Antibody substitutions against a DUF924 domain-containing protein

An arginine on one of the target's helices lay against both a tyrosine and a phenylalanine of the starting antibody Fv. Around it stretched a largely helical, highly charged surface of this DUF924 domain-containing protein. All structures and outcomes here came from computational prediction, and real binding may differ.

Target: MPLAEILLLDQFTRNIFRGQPRAFAGDARALALAQGLVASGADRALTTIERWFAYLPFEHAESLALQDESVRLFGALAAEDGRLADALDYAERHRDVIRRFGRFPHRNAVLGRTSTAAEQEYLAQPGAGF

Starting Fv: VH: EVQLQQSGPELVQPGASVKISCKTSGYSFTSRDIHWVKQSHGKSLEWIGGINPGTGKTSYKQSFKDKATLTVDKSSSTAYMELNSLTSEDSAVYYCATRRFNYWGQGTLVTVSA VL: DILLTQSPAILSVSPGERVSFSCRASQSVGNVLHWFQQRINGSPRLLIEYAKFLESGIPSRFSGSGSGTDFTLTINSVESEDIADYYCQQTKTTPITFGSGTKLEIK

In silico complex, binder last:
Amino acid sequence: MPLAEILLLDQFTRNIFRGQPRAFAGDARALALAQGLVASGADRALTTIERWFAYLPFEHAESLALQDESVRLFGALAAEDGRLADALDYAERHRDVIRRFGRFPHRNAVLGRTSTAAEQEYLAQPGAGF
Amino acid sequence: EVQLQQSGPELVQPGASVKISCKTSGYSFTSRDIHWVKQSHGKSLEWIGGINPGTGKTSYKQSFKDKATLTVDKSSSTAYMELNSLTSEDSAVYYCATRRFNYWGQGTLVTVSA
Amino acid sequence: DILLTQSPAILSVSPGERVSFSCRASQSVGNVLHWFQQRINGSPRLLIEYAKFLESGIPSRFSGSGSGTDFTLTINSVESEDIADYYCQQTKTTPITFGSGTKLEIK
């Protein structure tokens, strides 16, 4: 089942491998599965709560195009089920970071990426990110 | 549909206080900060401050710290701004807006009589 | 506080003309600069976030450019509904600040 595999690749890897690059290793596969669900329309057979999790790979992508798709998908989801308005806000917050930096600065240390001065200033703020 | 509905116009005397309401709907009240903005006649927009509705934590522009008080009522999904010790310089339209400034209230006109 | 200076104060153009609005920051805001439209008796309307990203529902004739201290909002072909005041805003640093505004008039 694509949703179950998405959960493993996107959610469980982050929980199991927190603080390691491996936490993100499944993201490309999870994204491919999520894209397949959306392209085929199979996501429309899921409940709104299931769709919330099925769309997270878009929200986690370090790509502006995929972030725009994330906000579109969560926008439609929130319009259908008002309980998910906060999920849309969270998706918009992720896109703001990608619009600003092109990537998620909080991943830099784990992925061995040197932070820019602007990213360092952002990361130094209490509650940075979200 | 996200909506911010502000209280109606106020005509007040110098030295009085006024409390403007901003009732929200169409989203979870605690999920987004609320900002307040002043617009005087012939002047630009001026940020007053913001409030986190979940925690009640506020931030203010320094010039408004002693003028404005921001509060929330979670049970009614309503943000409030109280302006104290009113003078003619406080006559303006006051707006509330969400965190991204993508949704705005309709504005509340406050007129301080001479 | 970051001062945003908009010029000119008034732009007067004919329908179909290309128009550009200038916003200059007193210190760098990176790309954390946004543009708003305010029609007479209306609330501000978000047009562009982060210098160049068009808000949903805003016509494609609007575009934005710039980074650091110098920013431009452009309307490729002005329409009568574009009669409004235009403001830039930075949110990189508190206090949040707005520009002085530019009024667009149609000849």
């Amino acid at each position: 089942m694509p949703l179950a595999e998405i959960l493993l690749l996107d959610q469980f890897t982050r929980n199991i491998f927190r603080g390691q690059p491996r936490a993100f290793a499944g993201d490309a596969r999870a994204l491919a599965l999520a894209q397949g669900l959306v392209a085929s329309g199979a996501d429309r057979a899921l409940t709104t709560i299931e769709r919330w999790f099925a769309y997270l790979p878009f929200e986690h992508a370090e790509s502006l195009a995929l972030q725009d798709e994330s906000v579109r998908l969560f926008g439609a989801l929130a319009a259908e089920d008002g309980r998910l308005a906060d999920a849309l806000d969270y998706a918009e917050r992720h896109r703001d970071v990608i619009r600003r930096f092109g990537r998620f600065p909080h991943r830099n240390a784990v992925l061995g990426r040197t932070s820019t001065a602007a990213e360092q200033e952002y990361l130094a703020q209490p509650g940075a990110g979200f | 549909e996200v909506q911010l509905q502000q209280s109606g116009p106020e005509l007040v005397q110098p030295g009085a206080s006024v409390k403007i309401s901003c009732k929200t709907s169409g989203y979870s009240f605690t999920s987004r900060d609320i900002h307040w903005v002043k617009q005087s006649h012939g002047k630009s927009l001026e940020w007053i401050g913001g409030i986190n509705p979940g925690t009640g934590k506020t931030s203010y522009k320094q010039s408004f710290k002693d003028k404005a008080t921001l509060t929330v009522d979670k049970s009614s999904s309503t943000a409030y701004m109280e302006l104290n010790s009113l003078t003619s310089e406080d006559s303006a339209v006051y707006y509330c807006a969400t965190r991204r400034f993508n949704y705005w209230g309709q504005g509340t006109l406050v007129t301080v009589s001479a | 506080d970051i001062l945003l200076t908009q010029s000119p104060a008034i732009l007067s153009v004919s329908p179909g003309e290309r128009v550009s609005f200038s916003c200059r920051a007193s210190q760098s805001v990176g790309n954390v600069l946004h543009w708003f439209q305010q029609r007479i008796n209306g609330s501000p309307r978000l047009l562009i976030e982060y210098a160049k990203f068009l808000e949903s529902g805003i016509p494609s004739r609007f575009s934005g450019s710039g980074s650091g201290t110098d920013f431009t909002l452009t309307i490729n072909s002005v329409e009568s509904e574009d009669i409004a005041d235009y403001y830039c805003q930075q949110t990189k640093t508190t206090p949040i600040t707005f520009g002085s505004g530019t009024k667009l008039e149609i000849k």

Residues are numbered sequentially along each chain, without antibody numbering conventions. Initially, the heavy chain faced target Asp86, Asp89, Glu92, Arg93 and Asp96, while the light chain met target Leu64, Asp96, Arg99, Arg100 and Glu121. The starting design served as the first running best.

Variant 1. Swapped into the running best, light-chain Asn31 to Ile impaired predicted binding. This CDR-L1 asparagine had hydrogen-bonded to the backbone of target Arg99. Isoleucine rested against target Arg100 instead, and light-chain Tyr50 lost its packing with target Arg99. Nonpolar contact apparently could not replace the amide's hydrogen bond.

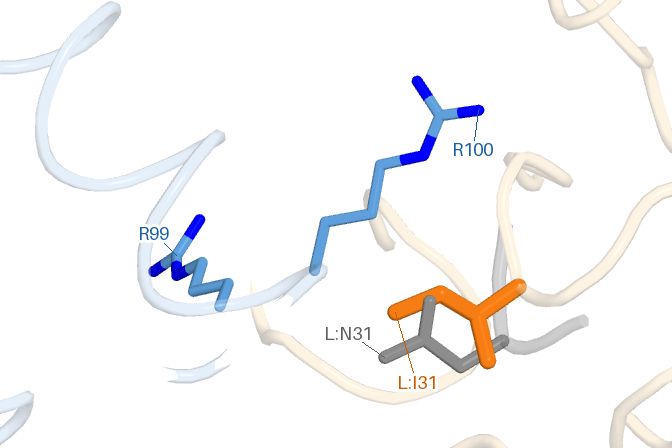
Light-chain Asn31 to Ile near target Arg99 and Arg100, with the old side chain gray, the new one orange and target residues blue. Here and below, any dashes link polar atoms that lie close in one sampled model; the text goes by what most predictions agree on, which may be fewer bonds.

Variant 2. With heavy-chain Arg100 changed to Lys, modelled recognition continued essentially unaltered. The CDR-H3 arginine had lain along target Glu92 and formed a salt bridge with it, close to the like charges of target Arg95 and Arg99. Lysine paired with target Asp96 instead, seemingly an even trade. Arginine stayed.

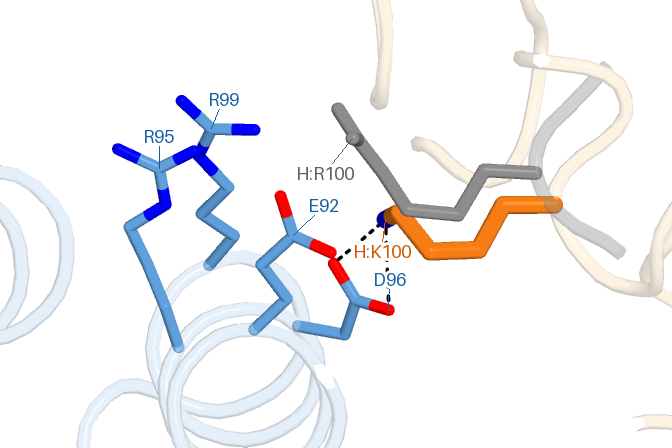
Heavy-chain Arg100 to Lys, with target Glu92, Arg95, Asp96 and Arg99.

Variant 3. In the case of light-chain Glu49 to Tyr, predicted affinity decreased sharply. This framework glutamate had formed a salt bridge with target Arg99 while sitting near the like-charged target Asp96. The variant could not be placed reliably on the target, so any explanation is tentative, but the large ring may have been hard to accommodate.

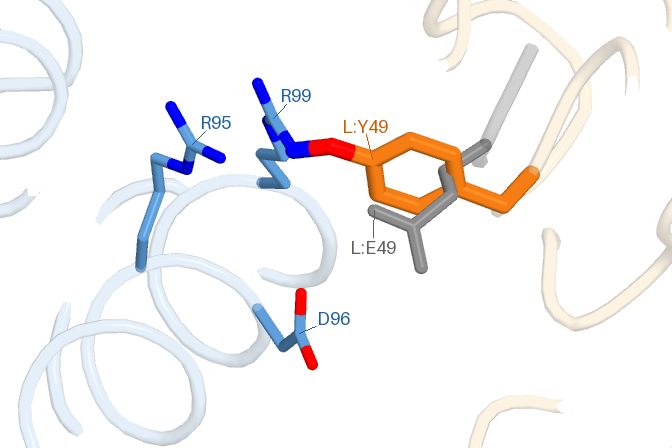
Light-chain Glu49 to Tyr, with target Arg95, Asp96 and Arg99.

Variant 4. Introducing light-chain Gly30 to Asp boosted predicted binding. Glycine, in CDR-L1, had made no consistent contact. Aspartate formed a salt bridge with target Arg100, which presumably outweighed its proximity to the negative target Glu121. This variant became the running best.

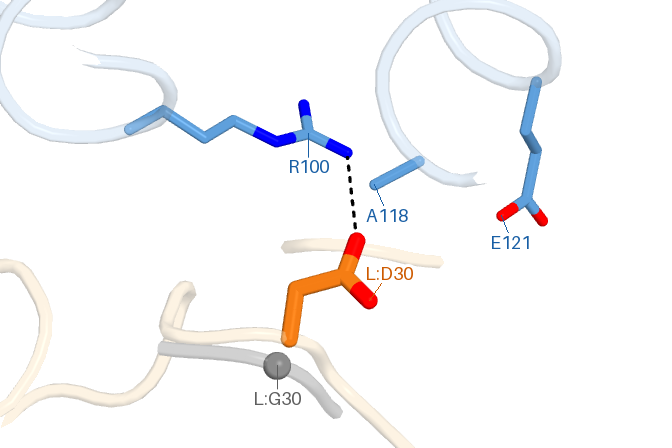
Light-chain Gly30 to Asp, with target Arg100, Ala118 and Glu121.

Variant 5. When heavy-chain Arg99 was changed to Phe, modelled recognition deteriorated. The CDR-H3 arginine had formed salt bridges with target Asp89 and Asp96 and leaned against target Arg93 despite their shared charge. Phenylalanine only grazed target Asp89, and heavy-chain Ser31 and Arg100 also lost packing contacts. A ring unable to hydrogen-bond probably suited this polar patch poorly.

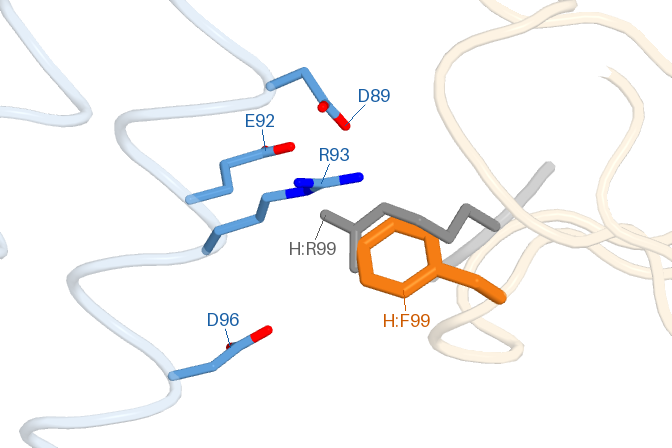
Heavy-chain Arg99 to Phe, with target Asp89, Glu92, Arg93 and Asp96.

Variant 6. With heavy-chain Ser28 to Lys, expected affinity stayed about level. In the running best, this CDR-H1 serine just brushed target Ala85. Lysine packed against that alanine and formed a salt bridge with target Asp86. Meanwhile, target Glu92 gained a salt bridge to heavy-chain Arg32 but lost packing with heavy-chain Arg100. The new contacts brought no clear benefit, and serine stayed.

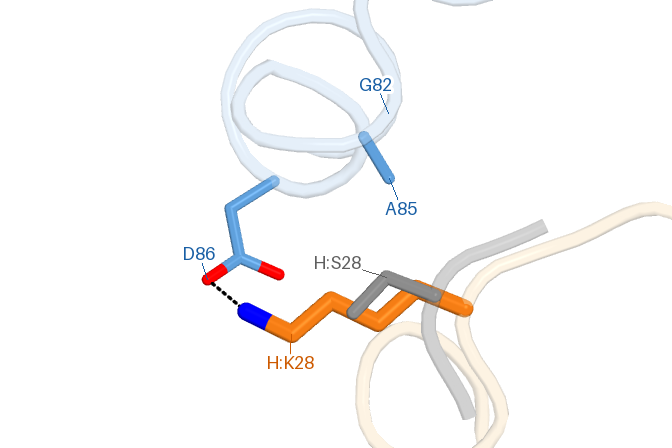
Heavy-chain Ser28 to Lys, with target Gly82, Ala85 and Asp86.

Variant 7. Swapped into the running best, heavy-chain Arg99 to His did not appreciably alter predicted binding. Histidine gave up the salt bridges to target Asp89 and Asp96 but hydrogen-bonded to target Asp89 and Arg93, while heavy-chain Arg100 picked up target Asp96. Compared with phenylalanine, this suggested that polar contacts mattered more here than a full positive charge. Arginine was retained.

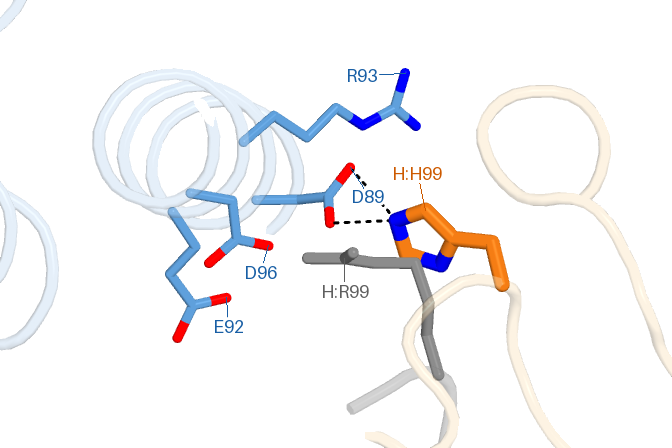
Heavy-chain Arg99 to His, with target Asp89, Glu92, Arg93 and Asp96.

Variant 8. When heavy-chain Arg100 to Lys was made again, now alongside light-chain Asp30, modelled recognition was little changed. The salt bridge once more moved from target Glu92 to Asp96, and light-chain Asn31 gained a hydrogen bond to the backbone of target Arg100. Either basic residue seemed able to find an acidic partner, and the running best stood.

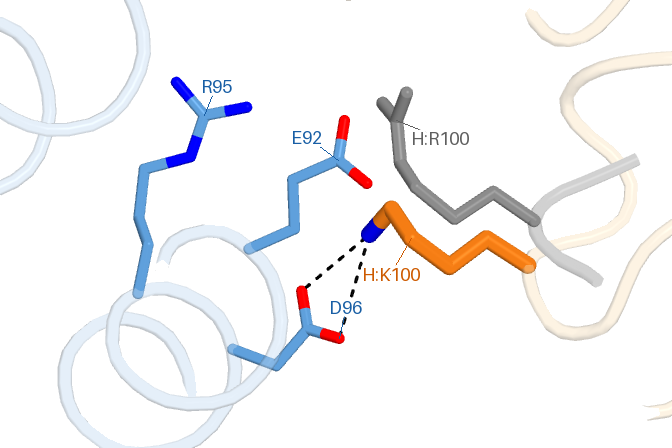
Heavy-chain Arg100 to Lys, with target Glu92, Arg95 and Asp96.

Variant 9. For light-chain Tyr50 to Lys, predicted affinity fell steeply. The CDR-L2 tyrosine had lain against target Asp96 and Arg99, and without it no dependable binding arrangement emerged. Lysine probably could not replace the ring's broad surface, and its charge may have been unwelcome near target arginines.

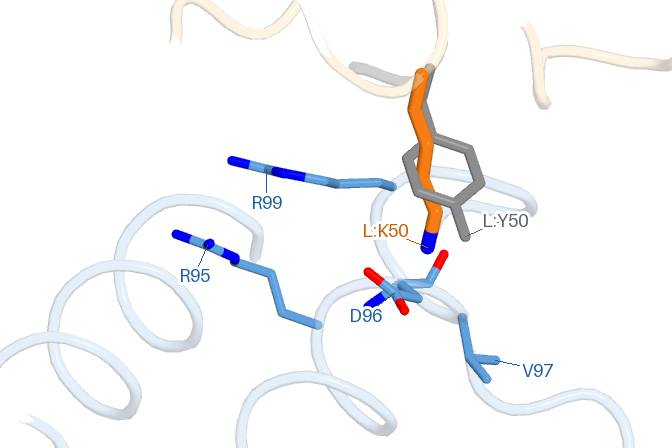
Light-chain Tyr50 to Lys, laid onto the earlier design's pose, with target Arg95, Asp96, Val97 and Arg99.

Variant 10. Introducing light-chain Phe53 to Glu severely impaired predicted binding. This CDR-L2 phenylalanine had nestled against target Leu64 and Arg99. Although glutamate can in principle pair with arginine, the variant's position on the target was uncertain. Losing the hydrophobic contact with leucine was a plausible cause.

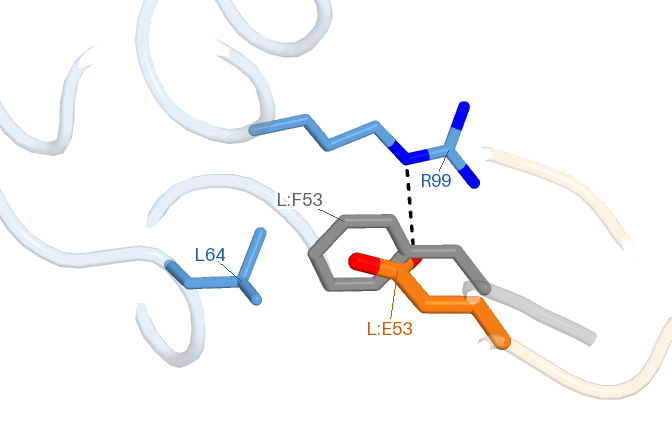
Light-chain Phe53 to Glu, with target Leu64 and Arg99.

Variant 11. With light-chain Phe53 changed to Gln, modelled recognition deteriorated greatly. Again no trustworthy complex was obtained. Because glutamine is neutral, negative charge alone was unlikely to explain the glutamate result. Both lacked the ring that had covered target Leu64 and Arg99.

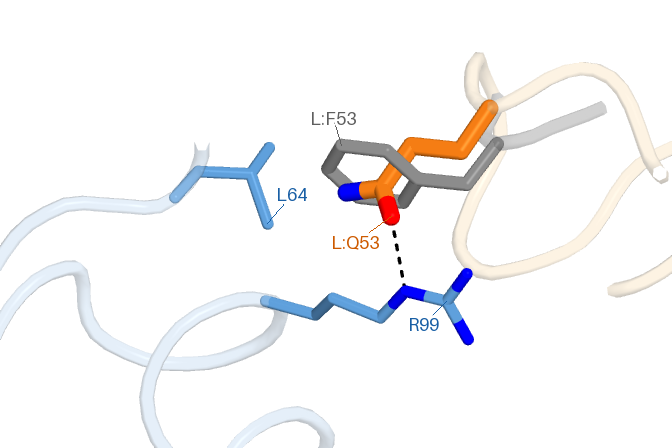
Light-chain Phe53 to Gln, with target Leu64 and Arg99.

Variant 12. In the case of light-chain Phe53 to Trp, predicted affinity decreased, though less than with glutamate or glutamine. Tryptophan kept the packing against target Leu64 and Arg99, and light-chain Asn31 gained a hydrogen bond to the backbone of target Arg100. These contacts did not explain the decline, although the larger ring may have fitted less well.

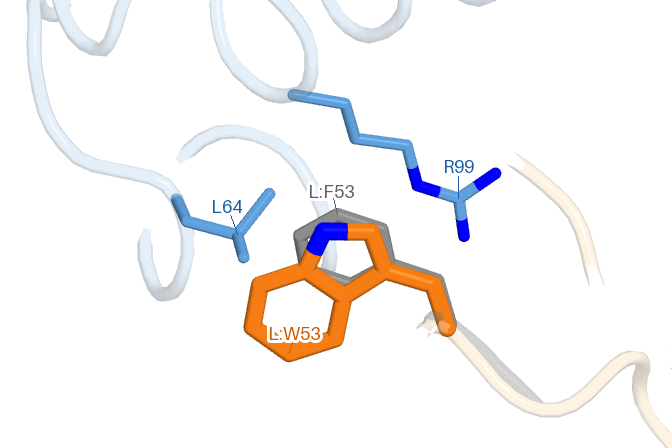
Light-chain Phe53 to Trp, with target Leu64 and Arg99.

Variant 13. Swapped into the running best, light-chain Lys92 to Asn weakened predicted binding. The CDR-L3 lysine had formed a salt bridge with target Glu121, whereas asparagine hydrogen-bonded to target Arg100. Light-chain Asp30 no longer sat near target Glu121, but that relief apparently did not repay the lost charge pair. Heavy-chain Ser31 also lost packing with target Asp86.

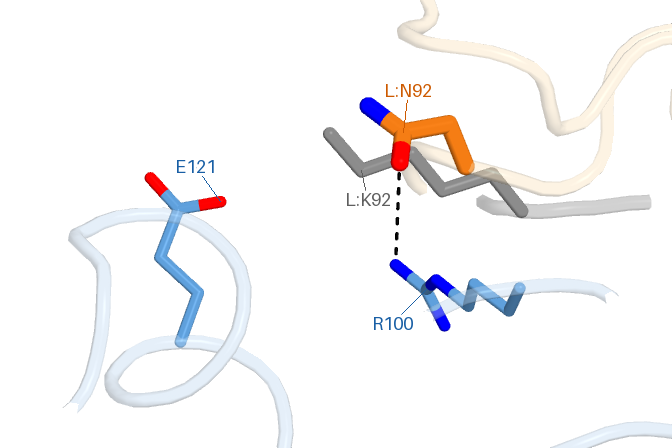
Light-chain Lys92 to Asn, with target Arg100 and Glu121.

Variant 14. When light-chain Lys92 was changed to Gln, modelled recognition worsened. The longer amide likewise exchanged the salt bridge to target Glu121 for a hydrogen bond to target Arg100. Extra reach did not rescue it, which pointed to lysine's charge as the useful feature.

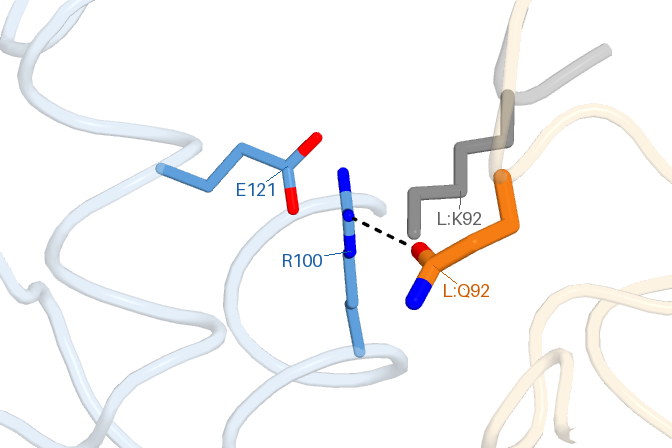
Light-chain Lys92 to Gln, with target Arg100 and Glu121.

Variant 15. With heavy-chain Thr30 to Asn, expected affinity increased. Neither residue at this CDR-H1 position made lasting contact with the target, so the contacts left the gain unexplained. The substitution joined light-chain Asp30 in the running best.

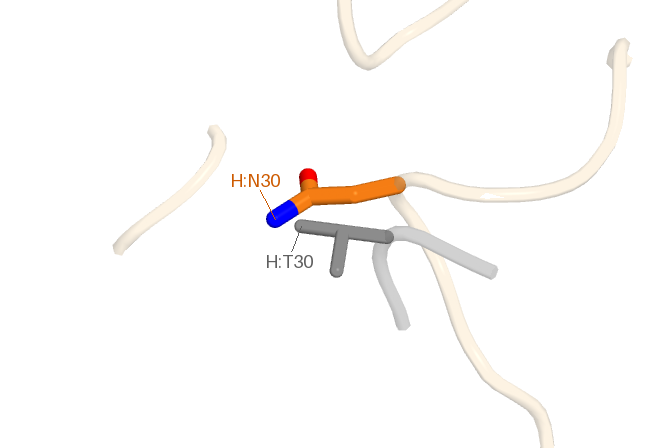
Heavy-chain Thr30 to Asn, with no target residue close enough to be drawn.

Variant 16. Introducing light-chain Glu49 to Leu boosted predicted binding, and it was carried forward. Leucine only lightly touched target Asp96 and Arg99, removing both the repulsion from the former and the salt bridge to the latter. The antibody also shifted. Heavy-chain Arg99 left target Asp89 and Asp96 to hydrogen-bond with the backbone of target Phe130, heavy-chain Arg100 paired with target Asp96, and heavy-chain Ser28 gained a backbone hydrogen bond with target Asp86. Relieving repulsion without tyrosine's bulk may have helped, though that effect could not be separated from the shift.

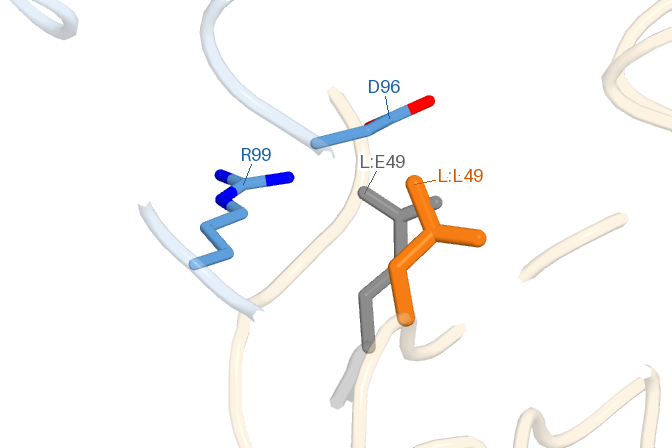
Light-chain Glu49 to Leu, with target Asp96 and Arg99.

The best design overall was variant 16, combining light-chain Gly30 to Asp, heavy-chain Thr30 to Asn and light-chain Glu49 to Leu. It was predicted to bind far better than the start, with a confidently modelled interface, although the salt bridge from light-chain Asp30 was no longer evident.

Final Fv: VH: EVQLQQSGPELVQPGASVKISCKTSGYSFNSRDIHWVKQSHGKSLEWIGGINPGTGKTSYKQSFKDKATLTVDKSSSTAYMELNSLTSEDSAVYYCATRRFNYWGQGTLVTVSA VL: DILLTQSPAILSVSPGERVSFSCRASQSVDNVLHWFQQRINGSPRLLILYAKFLESGIPSRFSGSGSGTDFTLTINSVESEDIADYYCQQTKTTPITFGSGTKLEIK

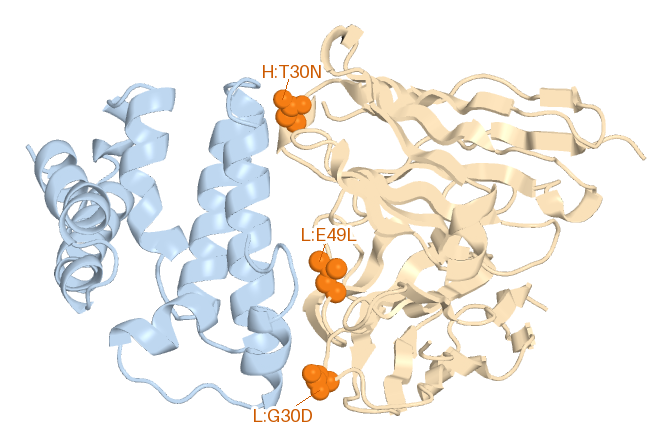
The whole final complex, with the target pale blue, the binder pale orange and the side chains that differ from the start as orange spheres.

For this target, the predictions favored aromatic cover for target Arg99, with light-chain Tyr50 also meeting target Asp96 and Arg100, and light-chain Phe53 meeting target Leu64. Elsewhere in the light chain, they favored a hydrogen-bonding amide at 31, a positive charge at 92 for target Glu121, aspartate over glycine at 30 and a moderately sized nonpolar residue at 49.

In the heavy chain, Ser28, Ser31 and Arg32 engaged target Asp86, Asp89 and Arg93. The predictions accepted arginine or histidine at 99 and either arginine or lysine at 100, facing target Glu92 and Asp96, and preferred asparagine to threonine at 30. They argued most strongly against lysine at light-chain 50, glutamate or glutamine at light-chain 53 and tyrosine at light-chain 49. They also disfavored tryptophan at light-chain 53, neutral amides at light-chain 92, and nonpolar replacements at light-chain 31 or heavy-chain 99.